The target was a transcriptional antiterminator from Gammaproteobacteria.

Target sequence: MTNNYQPIDCSAHDILLEVATFQRTVEIVFRDEAGQIQAFHDRIRDVFTRAGEEFLLLGRGQLIRLDHLILVDGKPVTQGGKVSA

Starting nanobody, numbered sequentially along the chain: QVQLVESGGALVQPGGSLRLSCAASGFTFRILYMSWYRQAPGKEREWVAAIYWNGGSTSYEDSVKGRFTISRDDARNTVYLQMNSLKPEDTAVYYCARTDVDENVVYSYWGQGTQVTVSS

This is the structural model for those sequences.
């Protein structure tokens, strides 16, 4: 039901930009198109806008819409992410 | 509640080898992956290696690739980091981390760390 894109907040955006600027390989946890939670470590090549939606381009060439991200670099990006102490 | 306990940290000479262990215990959700991080004095914690439960693939930070190997022993609920050709730059506290998922919630767990010192 998430047909409408929900922009992520500014602090999460800053995390993505910092990771991309320094080309760090980091934890990326996200929900794929089938609704399954997936994870890997990769670099962020770009963050860009297409038709009013924002996307993450990974080092492996994969695109992830930003509101499908859960955690990047161990930090929450959207509402679905929580970190247990 | 997952508990992680690292062990195996020691003082070793440059060029030496060391094997770290991370024993996991407690209540578990569906695991996504386990990983090693390290933190040197005055620096931010950095990712070192990961092993993913789906498919069992591994990945490594560039500076350790070819020298370090992450592996797992499911029978002992333990993940290892085999460190070869150690350099003074590898000196750090090494942390084991685990990322699980339950429904829509992602859980991250950290151990207390084990000190590795590479010095002549």
């Amino acid at each position: 039901m998430t047909n409408n894109y929900q922009p992520i907040d500014c602090s999460a955006h800053d995390i993505l930009l910092e990771v991309a600027t320094f080309q760090r390989t980091v934890e990326i946890v996200f929900r794929d198109e089938a609704g399954q939670i997936q994870a890997f470590h990769d670099r962020i090549r770009d963050v860009f806008t297409r038709a009013g939606e924002e996307f993450l381009l990974l080092g492996r060439g994969q695109l992830i819409r930003l509101d499908h991200l859960i955690l990047v670099d161990g930090k929450p990006v959207t509402q679905g992410g929580k970190v247990s102490a | 509640q997952v508990q992680l306990v690292e062990s195996g940290g020691a003082l070793v000479q440059p060029g030496g080898s060391l094997r770290l262990s991370c024993a996991a215990s407690g209540f578990t959700f569906r695991i996504l992956y386990m990983s090693w991080y390290r933190q040197a004095p005055g620096k931010e914690r950095e990712w070192v290696a990961a092993i993913y439960w789906n498919g069992g693939s591994t990945s490594y930070e560039d500076s350790v690739k070819g020298r370090f190997t992450i592996s797992r022993d499911d029978a002992r609920n333990t993940v290892y980091l085999q460190m070869n050709s150690l350099k003074p730059e590898d000196t750090a506290v090494y942390y084991c981390a685990r990322t699980d998922v339950d429904e829509n919630v992602v859980y991250s767990y950290w151990g207390q760390g084990t000190q590795v010192t590479v010095s002549s």

All structures and binding outcomes here were computed, and none was measured.

## V101Y and N104Y

According to the prediction, V101Y with N104Y made the nanobody no better or worse at holding the target. Both edits sat in CDR3, its third binding loop. Y101 rested against the target's I37, as valine had, and position 104 still hydrogen-bonded to the target's R31, now through its backbone. The larger rings found no new partners, which may explain the tie. The starting design remained the current lead.

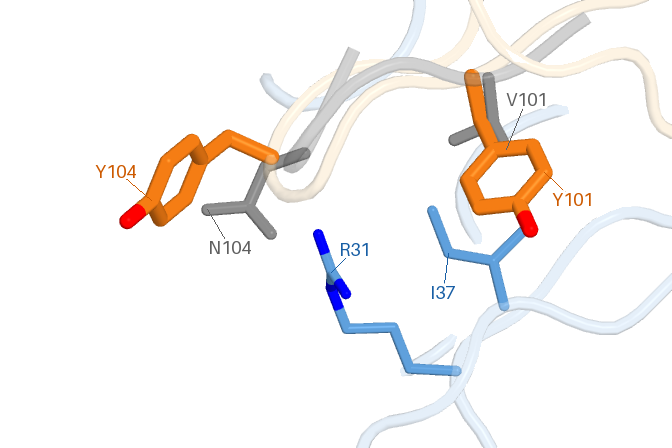
V101Y and N104Y beside the target's R31 and I37, with old side chains gray, new ones orange and target residues blue. Here and below, any dashes link polar atoms that lie close in one sampled model; the discussion ignores those that don't recur across predictions.

## L32V

The thing to know about L32V is that it weakened the predicted interaction. In CDR1, leucine had packed against the target's I37 and A39. Valine is also hydrophobic but a carbon shorter, so it may have fallen short of that patch. The variant could not be placed reliably enough to confirm this, and L32 stayed.

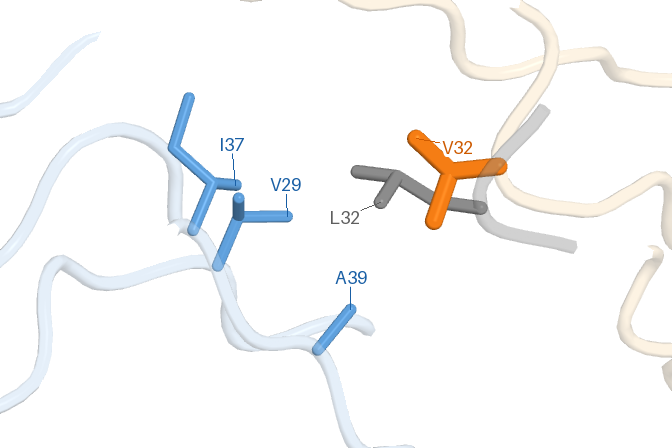
L32V near the target's V29, I37 and A39.

## E103F and V106N

The variant with E103F and V106N was predicted to bind far worse, and it was dropped. In CDR3, E103 had only grazed the target's I37, while V106 lay against the target's L71. No dependable pose emerged for the variant. Putting polar asparagine against a leucine is a plausible cause of the loss, although the bulky new phenylalanine could have contributed.

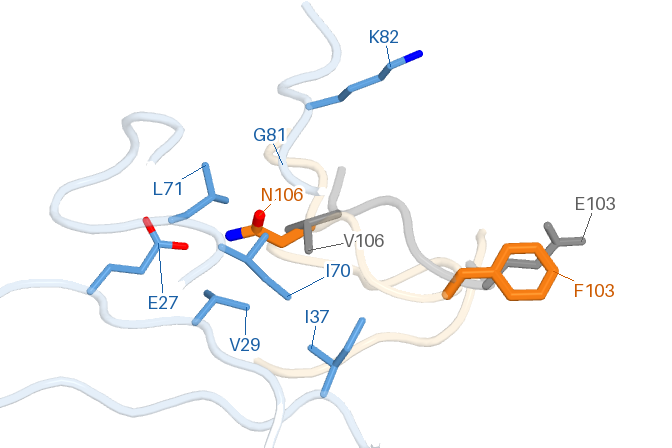
E103F and V106N laid onto the earlier pose, with target residues including V29, I37, I70 and L71.

## Y52Q and Y107R

Predicted binding after Y52Q and Y107R was weaker, so neither edit was kept. In CDR2, Y52 had covered the target's A39 and F40 and hydrogen-bonded to its H41. In CDR3, Y107 had leaned on the target's S84. Flexible polar side chains may have been poor substitutes for those flat rings, but their placement was uncertain and their effects could not be separated.

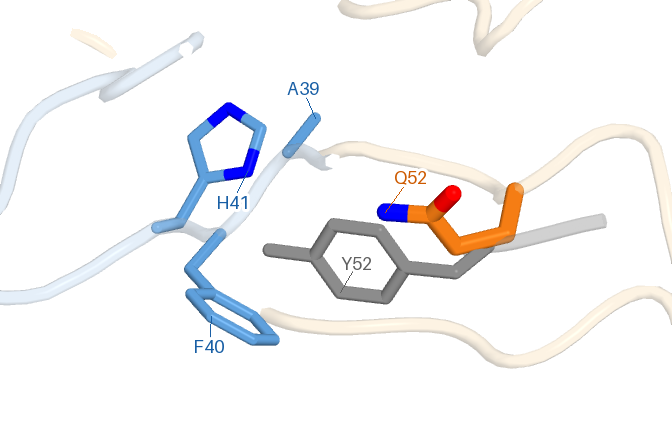
Y52Q beside the target's A39, F40 and H41.

## Y109W

In the model, Y109W left the nanobody's hold on the target about the same. This tyrosine at the end of CDR3 had only brushed the target's S84, and tryptophan made no consistent contact. There was apparently little to lose, and the bigger ring added nothing. The current lead kept its tyrosine.

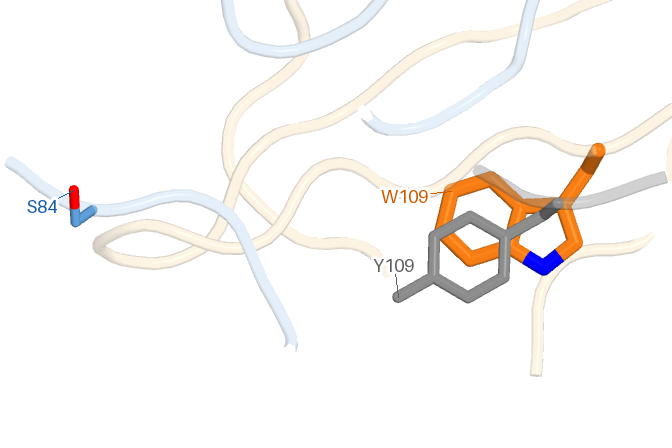
Y109W near the target's S84.

## Y33L and V101L

Together, Y33L and V101L strengthened the predicted interaction, and this variant became the current lead. In CDR1, Y33 had hydrogen-bonded to the target's E27 and packed against that residue, A39 and H41. Leucine kept only the packing with E27. In CDR3, L101 met the target's I37, as valine had.

Elsewhere, the binder's A50 and V106 gained contact with the target's H41 and V29, respectively. Against that, the binder's Y107 lost the target's S84, and its E44 came near the like-charged target residue E18. A smaller residue at 33 may have let the surfaces settle together, though the longer one at 101 could share the credit.

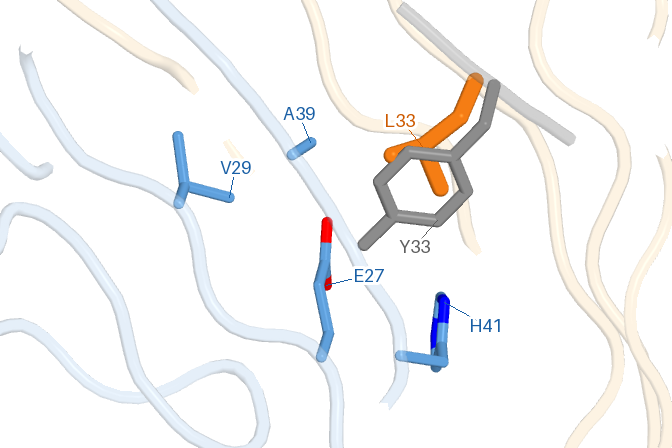
Y33L among the target's E27, V29, A39 and H41.

## R30T and I31V

The variant carrying R30T and I31V was expected to bind about as well as the current lead. Neither CDR1 position touched the target consistently before or after, which probably explains the tolerance. The target's H41 gained a hydrogen bond from the binder's Y37 and lost contact with the binder's A50. The edits were not carried forward.

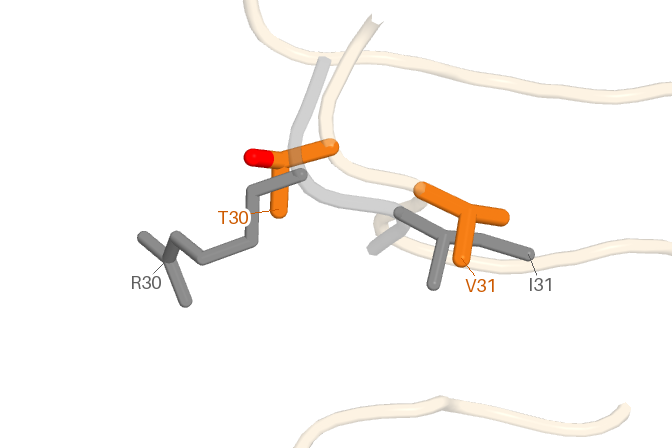
R30T and I31V, with no target residue close enough to draw.

## L33G

Computed binding after L33G was far weaker. Glycine removed the side chain that had rested on the target's E27, and the variant had no convincing pose. It may have left a gap, or loosened CDR1 by giving the backbone more freedom. Leucine had served in place of tyrosine, but shrinking the residue this far was costly, so L33 stayed.

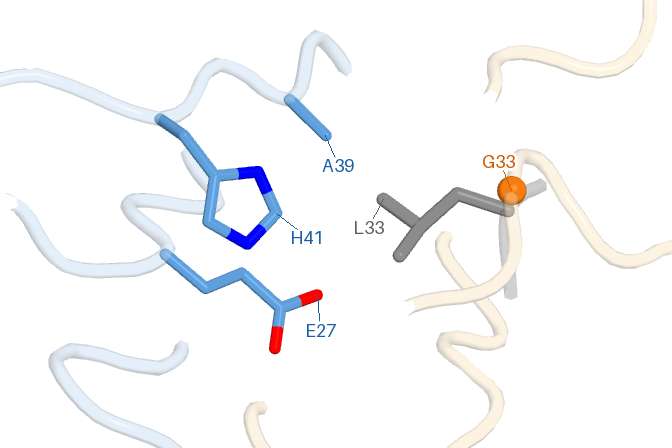
L33G laid onto the earlier pose, beside the target's E27, A39 and H41.

## T99L and S108T

By the prediction, the CDR3 edits T99L and S108T neither tightened nor loosened the nanobody's grip. Position 99 exchanged a hydrogen bond to the target's E27 for hydrophobic contact with its V29, possibly an even trade. T108 kept serine's backbone-to-backbone hydrogen bonds with the target's K82 and S84, bonds that do not directly involve the side chain. The current lead was unchanged.

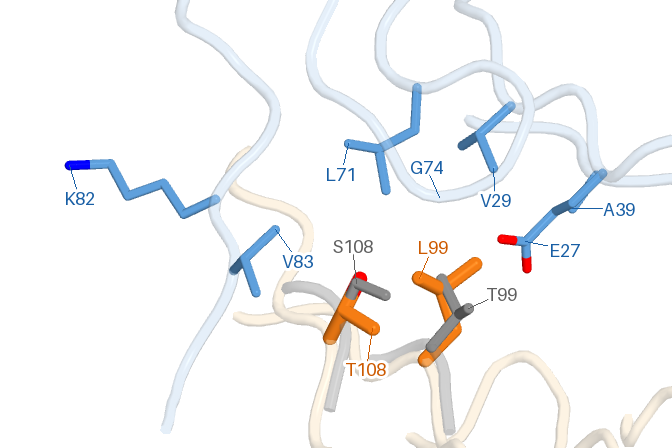
T99L and S108T with target residues including E27, V29, K82 and V83.

## L32G and S35R

The CDR1 pair L32G and S35R greatly weakened the modelled interaction and was discarded. In the current lead, L32 only skimmed the target's I37, and S35 its H41, so lost contacts hardly explain the size of the drop. Glycine may have destabilized the loop, or arginine may have needed more room than serine left. The variant's pose was too uncertain to say.

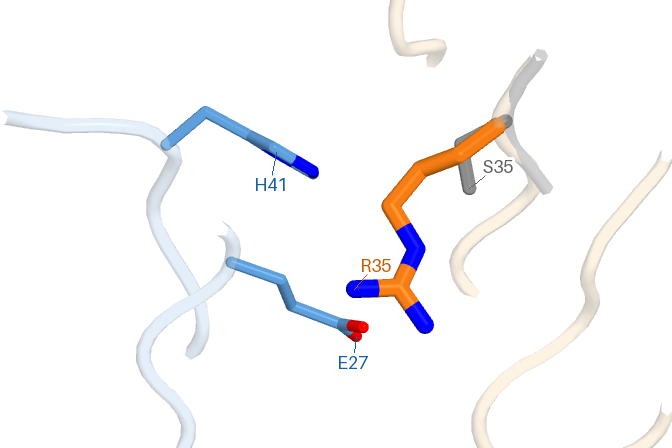
S35R laid onto the earlier pose, near the target's E27 and H41.

## S108L

The S108L variant was predicted to bind better and became the current lead. Serine had held the target's K82 and S84 through backbone hydrogen bonds, the way neighboring strands pair in a sheet. Leucine preserved those bonds and added packing against the target's G74 and V83. Because this CDR3 edit came alone, the gain belonged to it, most likely from burying hydrophobic surface beside an already anchored backbone.

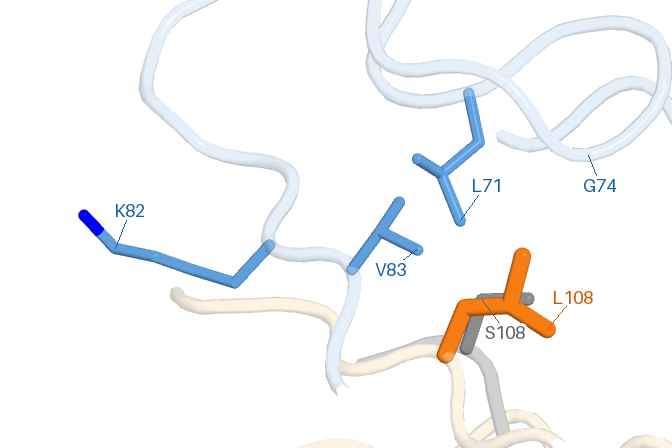
S108L among the target's L71, G74, K82 and V83.

## L33N and V106K

After L33N and V106K, predicted binding was much weaker, and both edits were dropped. L33 had packed against the target's E27. V106 had nestled among the target's V29, I70 and L71 while its backbone bonded to the target's G80 and K82. Burying lysine's charge in that oily patch would be expensive, and asparagine offers less nonpolar surface than leucine. With no trustworthy pose, either edit could have been responsible.

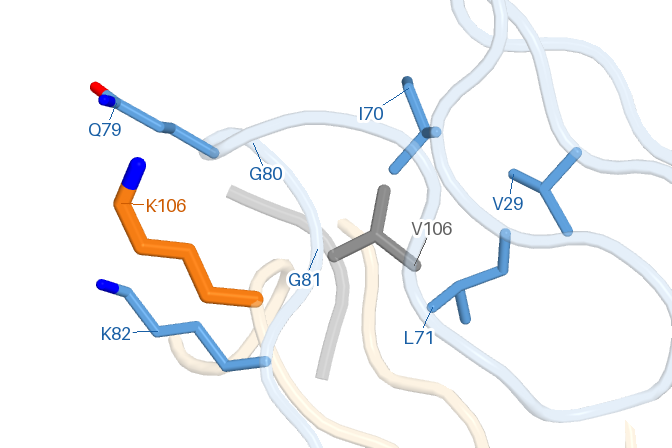
V106K laid onto the earlier pose, with target residues including V29, I70, L71 and K82.

## A50R and Y109F

According to the prediction, A50R with Y109F made the nanobody far worse at holding the target. The small A50 in CDR2 had sat against the target's H41, and Y109 against its S84. Phenylalanine only removes a hydroxyl, so crowding by arginine seems the likelier problem, though it was not tested alone and the variant's position was unresolved. Neither edit was kept.

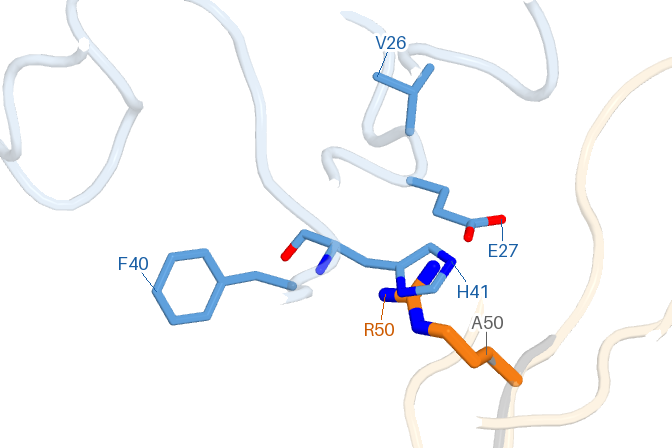
A50R laid onto the earlier pose, beside the target's V26, E27, F40 and H41.

## Y52D and L108S

The main effect of Y52D with L108S was a far weaker predicted interaction, so the current lead stood. Aspartate lost tyrosine's contacts with the target's A39, F40 and H41. Serine gave up the packing against the target's G74 and V83 and the backbone bond to its K82, retaining the bond to S84. Undoing the helpful leucine probably explained part of the loss, and aspartate may have added to it.

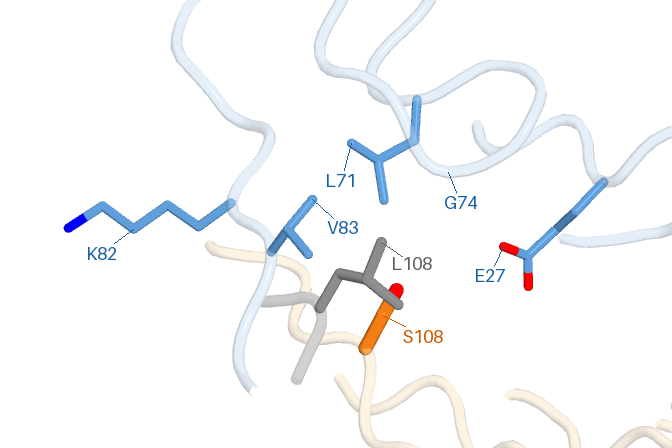
L108S with target residues including L71, G74, K82 and V83.

## F29Y and L108N

The variant with F29Y and L108N was expected to bind far worse and was set aside. Position 29 in CDR1 made no lasting target contact with either ring. N108 touched the target's L71 and stayed bonded to its S84, but lost leucine's packing with G74 and V83 and the backbone bond to K82. Asparagine is close to leucine in size, so polarity was the likelier trouble, although an indirect effect of F29Y remained possible.

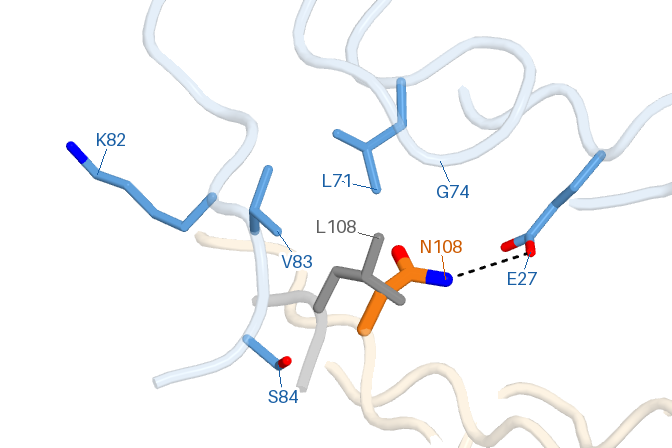
L108N with target residues including L71, G74, V83 and S84.

## Y52L and L101I

Predicted binding after Y52L and L101I was stronger, and both edits entered the current lead. L52 only grazed the target's A39, giving up tyrosine's broad packing and its hydrogen bonding to the target's H41. I101 stayed against the target's I37. These local contacts did not explain the gain.

Farther away, the binder's S35 gained a hydrogen bond to the target's E27, and framework residue Y37 reached the target's D73 and bonded to the backbone of its G74. The binder's W47, T99 and V106 lost hydrogen bonds. The interface may have found a better overall fit, but neither edit could be credited alone.

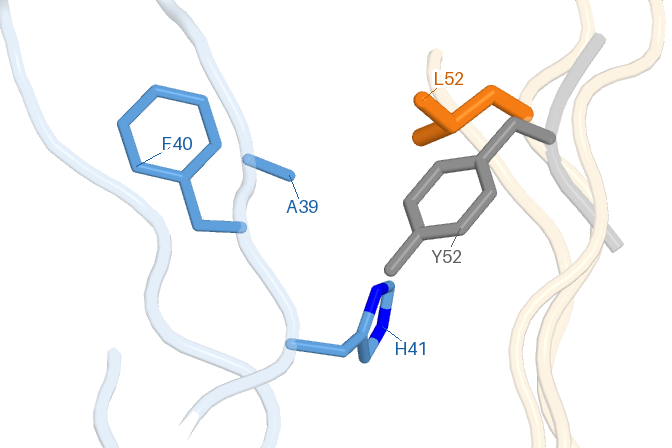
Y52L beside the target's A39, F40 and H41.

## S35E and N104L

In the model, S35E with N104L left the nanobody much less able to hold the target, and the pair was rejected. S35 had hydrogen-bonded to the target's E27, and N104 to its R31. The variant adopted a different pose, with E35 forming a salt bridge to the target's R31 and L104 lying on its A39, F40 and H41. Repulsion between the new glutamate and the target's E27, loss of asparagine's hydrogen bonding, or both may have driven the move.

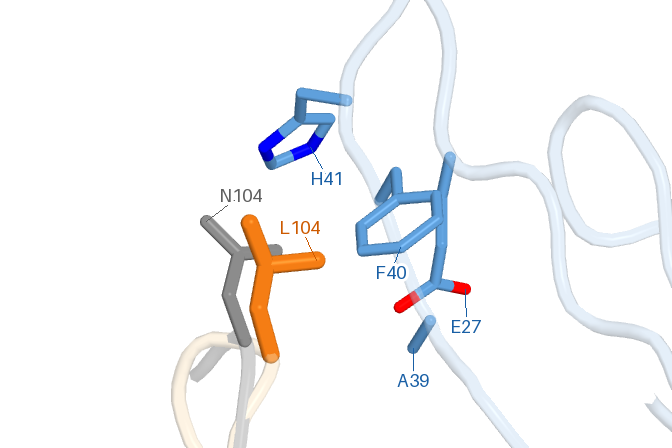
N104L with the old binder laid onto the new pose, near the target's E27, A39, F40 and H41.

## S35R

On its own, S35R sharply weakened the predicted interaction and left no reliable pose. Arginine might look like a natural partner for the target's acidic E27, but little serine was already close enough to hydrogen-bond to it. The long side chain probably did not fit, whatever its charge, and S35 stayed.

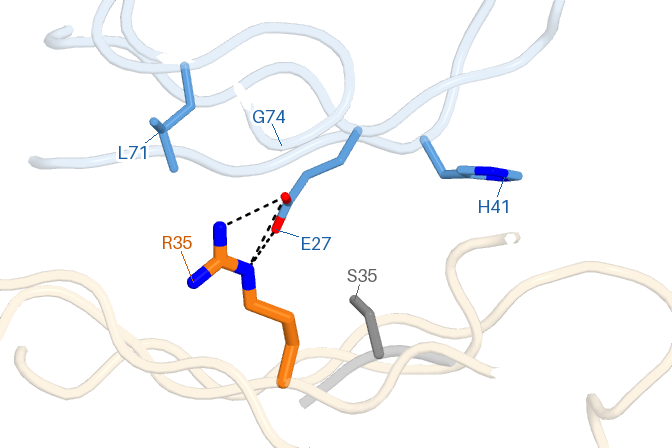
S35R among the target's E27, H41, L71 and G74.

## N104D and L108S

The variant combining N104D and L108S was predicted to bind far worse and was not kept. Aspartate might have paired with the target's R31, yet it lost asparagine's hydrogen bonds there and found no steady partner. As the pose shifted, S108 met the target's P76, replacing leucine's packing with the target's L71 and G74 and its backbone bond to S84. This fitted the other losses with polar residues at 108, though N104D may also have mattered.

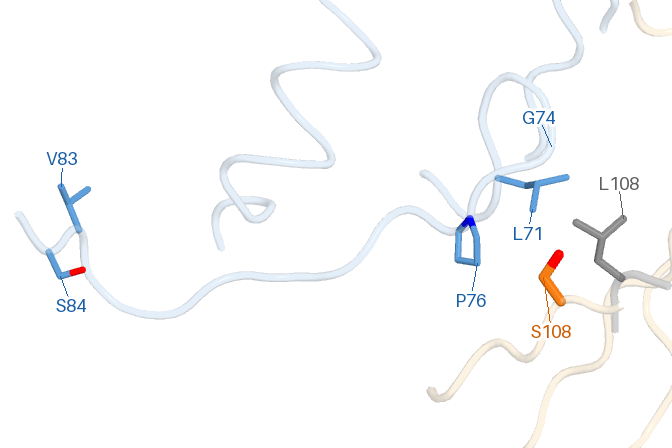
L108S among the target's L71, G74, P76, V83 and S84.

## What the predictions favor

The best design overall was the variant made by Y52L and L101I. It differed from the start by Y33L, Y52L, V101I and S108L, had a confidently modelled interface, and was predicted to bind far better.

Final sequence: QVQLVESGGALVQPGGSLRLSCAASGFTFRILLMSWYRQAPGKEREWVAAILWNGGSTSYEDSVKGRFTISRDDARNTVYLQMNSLKPEDTAVYYCARTDIDENVVYLYWGQGTQVTVSS

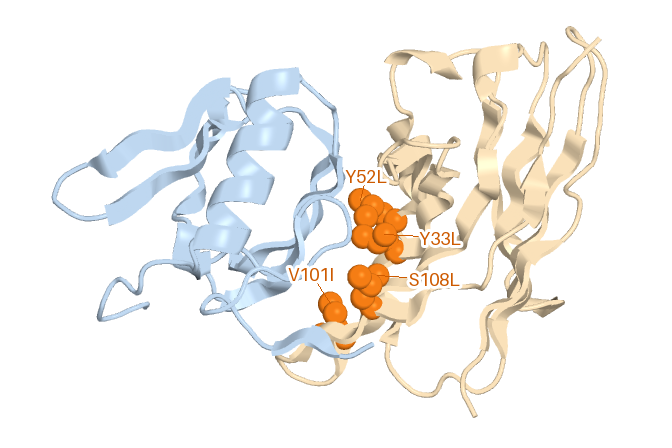
The final complex, with the target pale blue, the binder pale orange and side chains that differ from the start as orange spheres.

The predictions favor a CDR3 that pairs its backbone with the target's K82 and S84 and lays hydrophobic side chains alongside. Leucine at binder position 108, against the target's L71 and G74, has the clearest support. The binder's V106 covers the target's I37, I70 and L71, while position 101 accepts several hydrophobic shapes against the same I37. On the rest of the binder, L33 meets the target's E27, framework Y37 meets its D73 and G74, and W47, A50 and S59 gather around its H41.

The favored polar contacts come from compact, neutral binder residues: S35 for the target's E27 and N104 for its R31. Single edits argue against valine at binder position 32, glycine at 33 and arginine at 35. Paired edits argue, less directly, against glutamate at 35, arginine at 50, glutamine or aspartate at 52, and polar replacements for V106 or L108.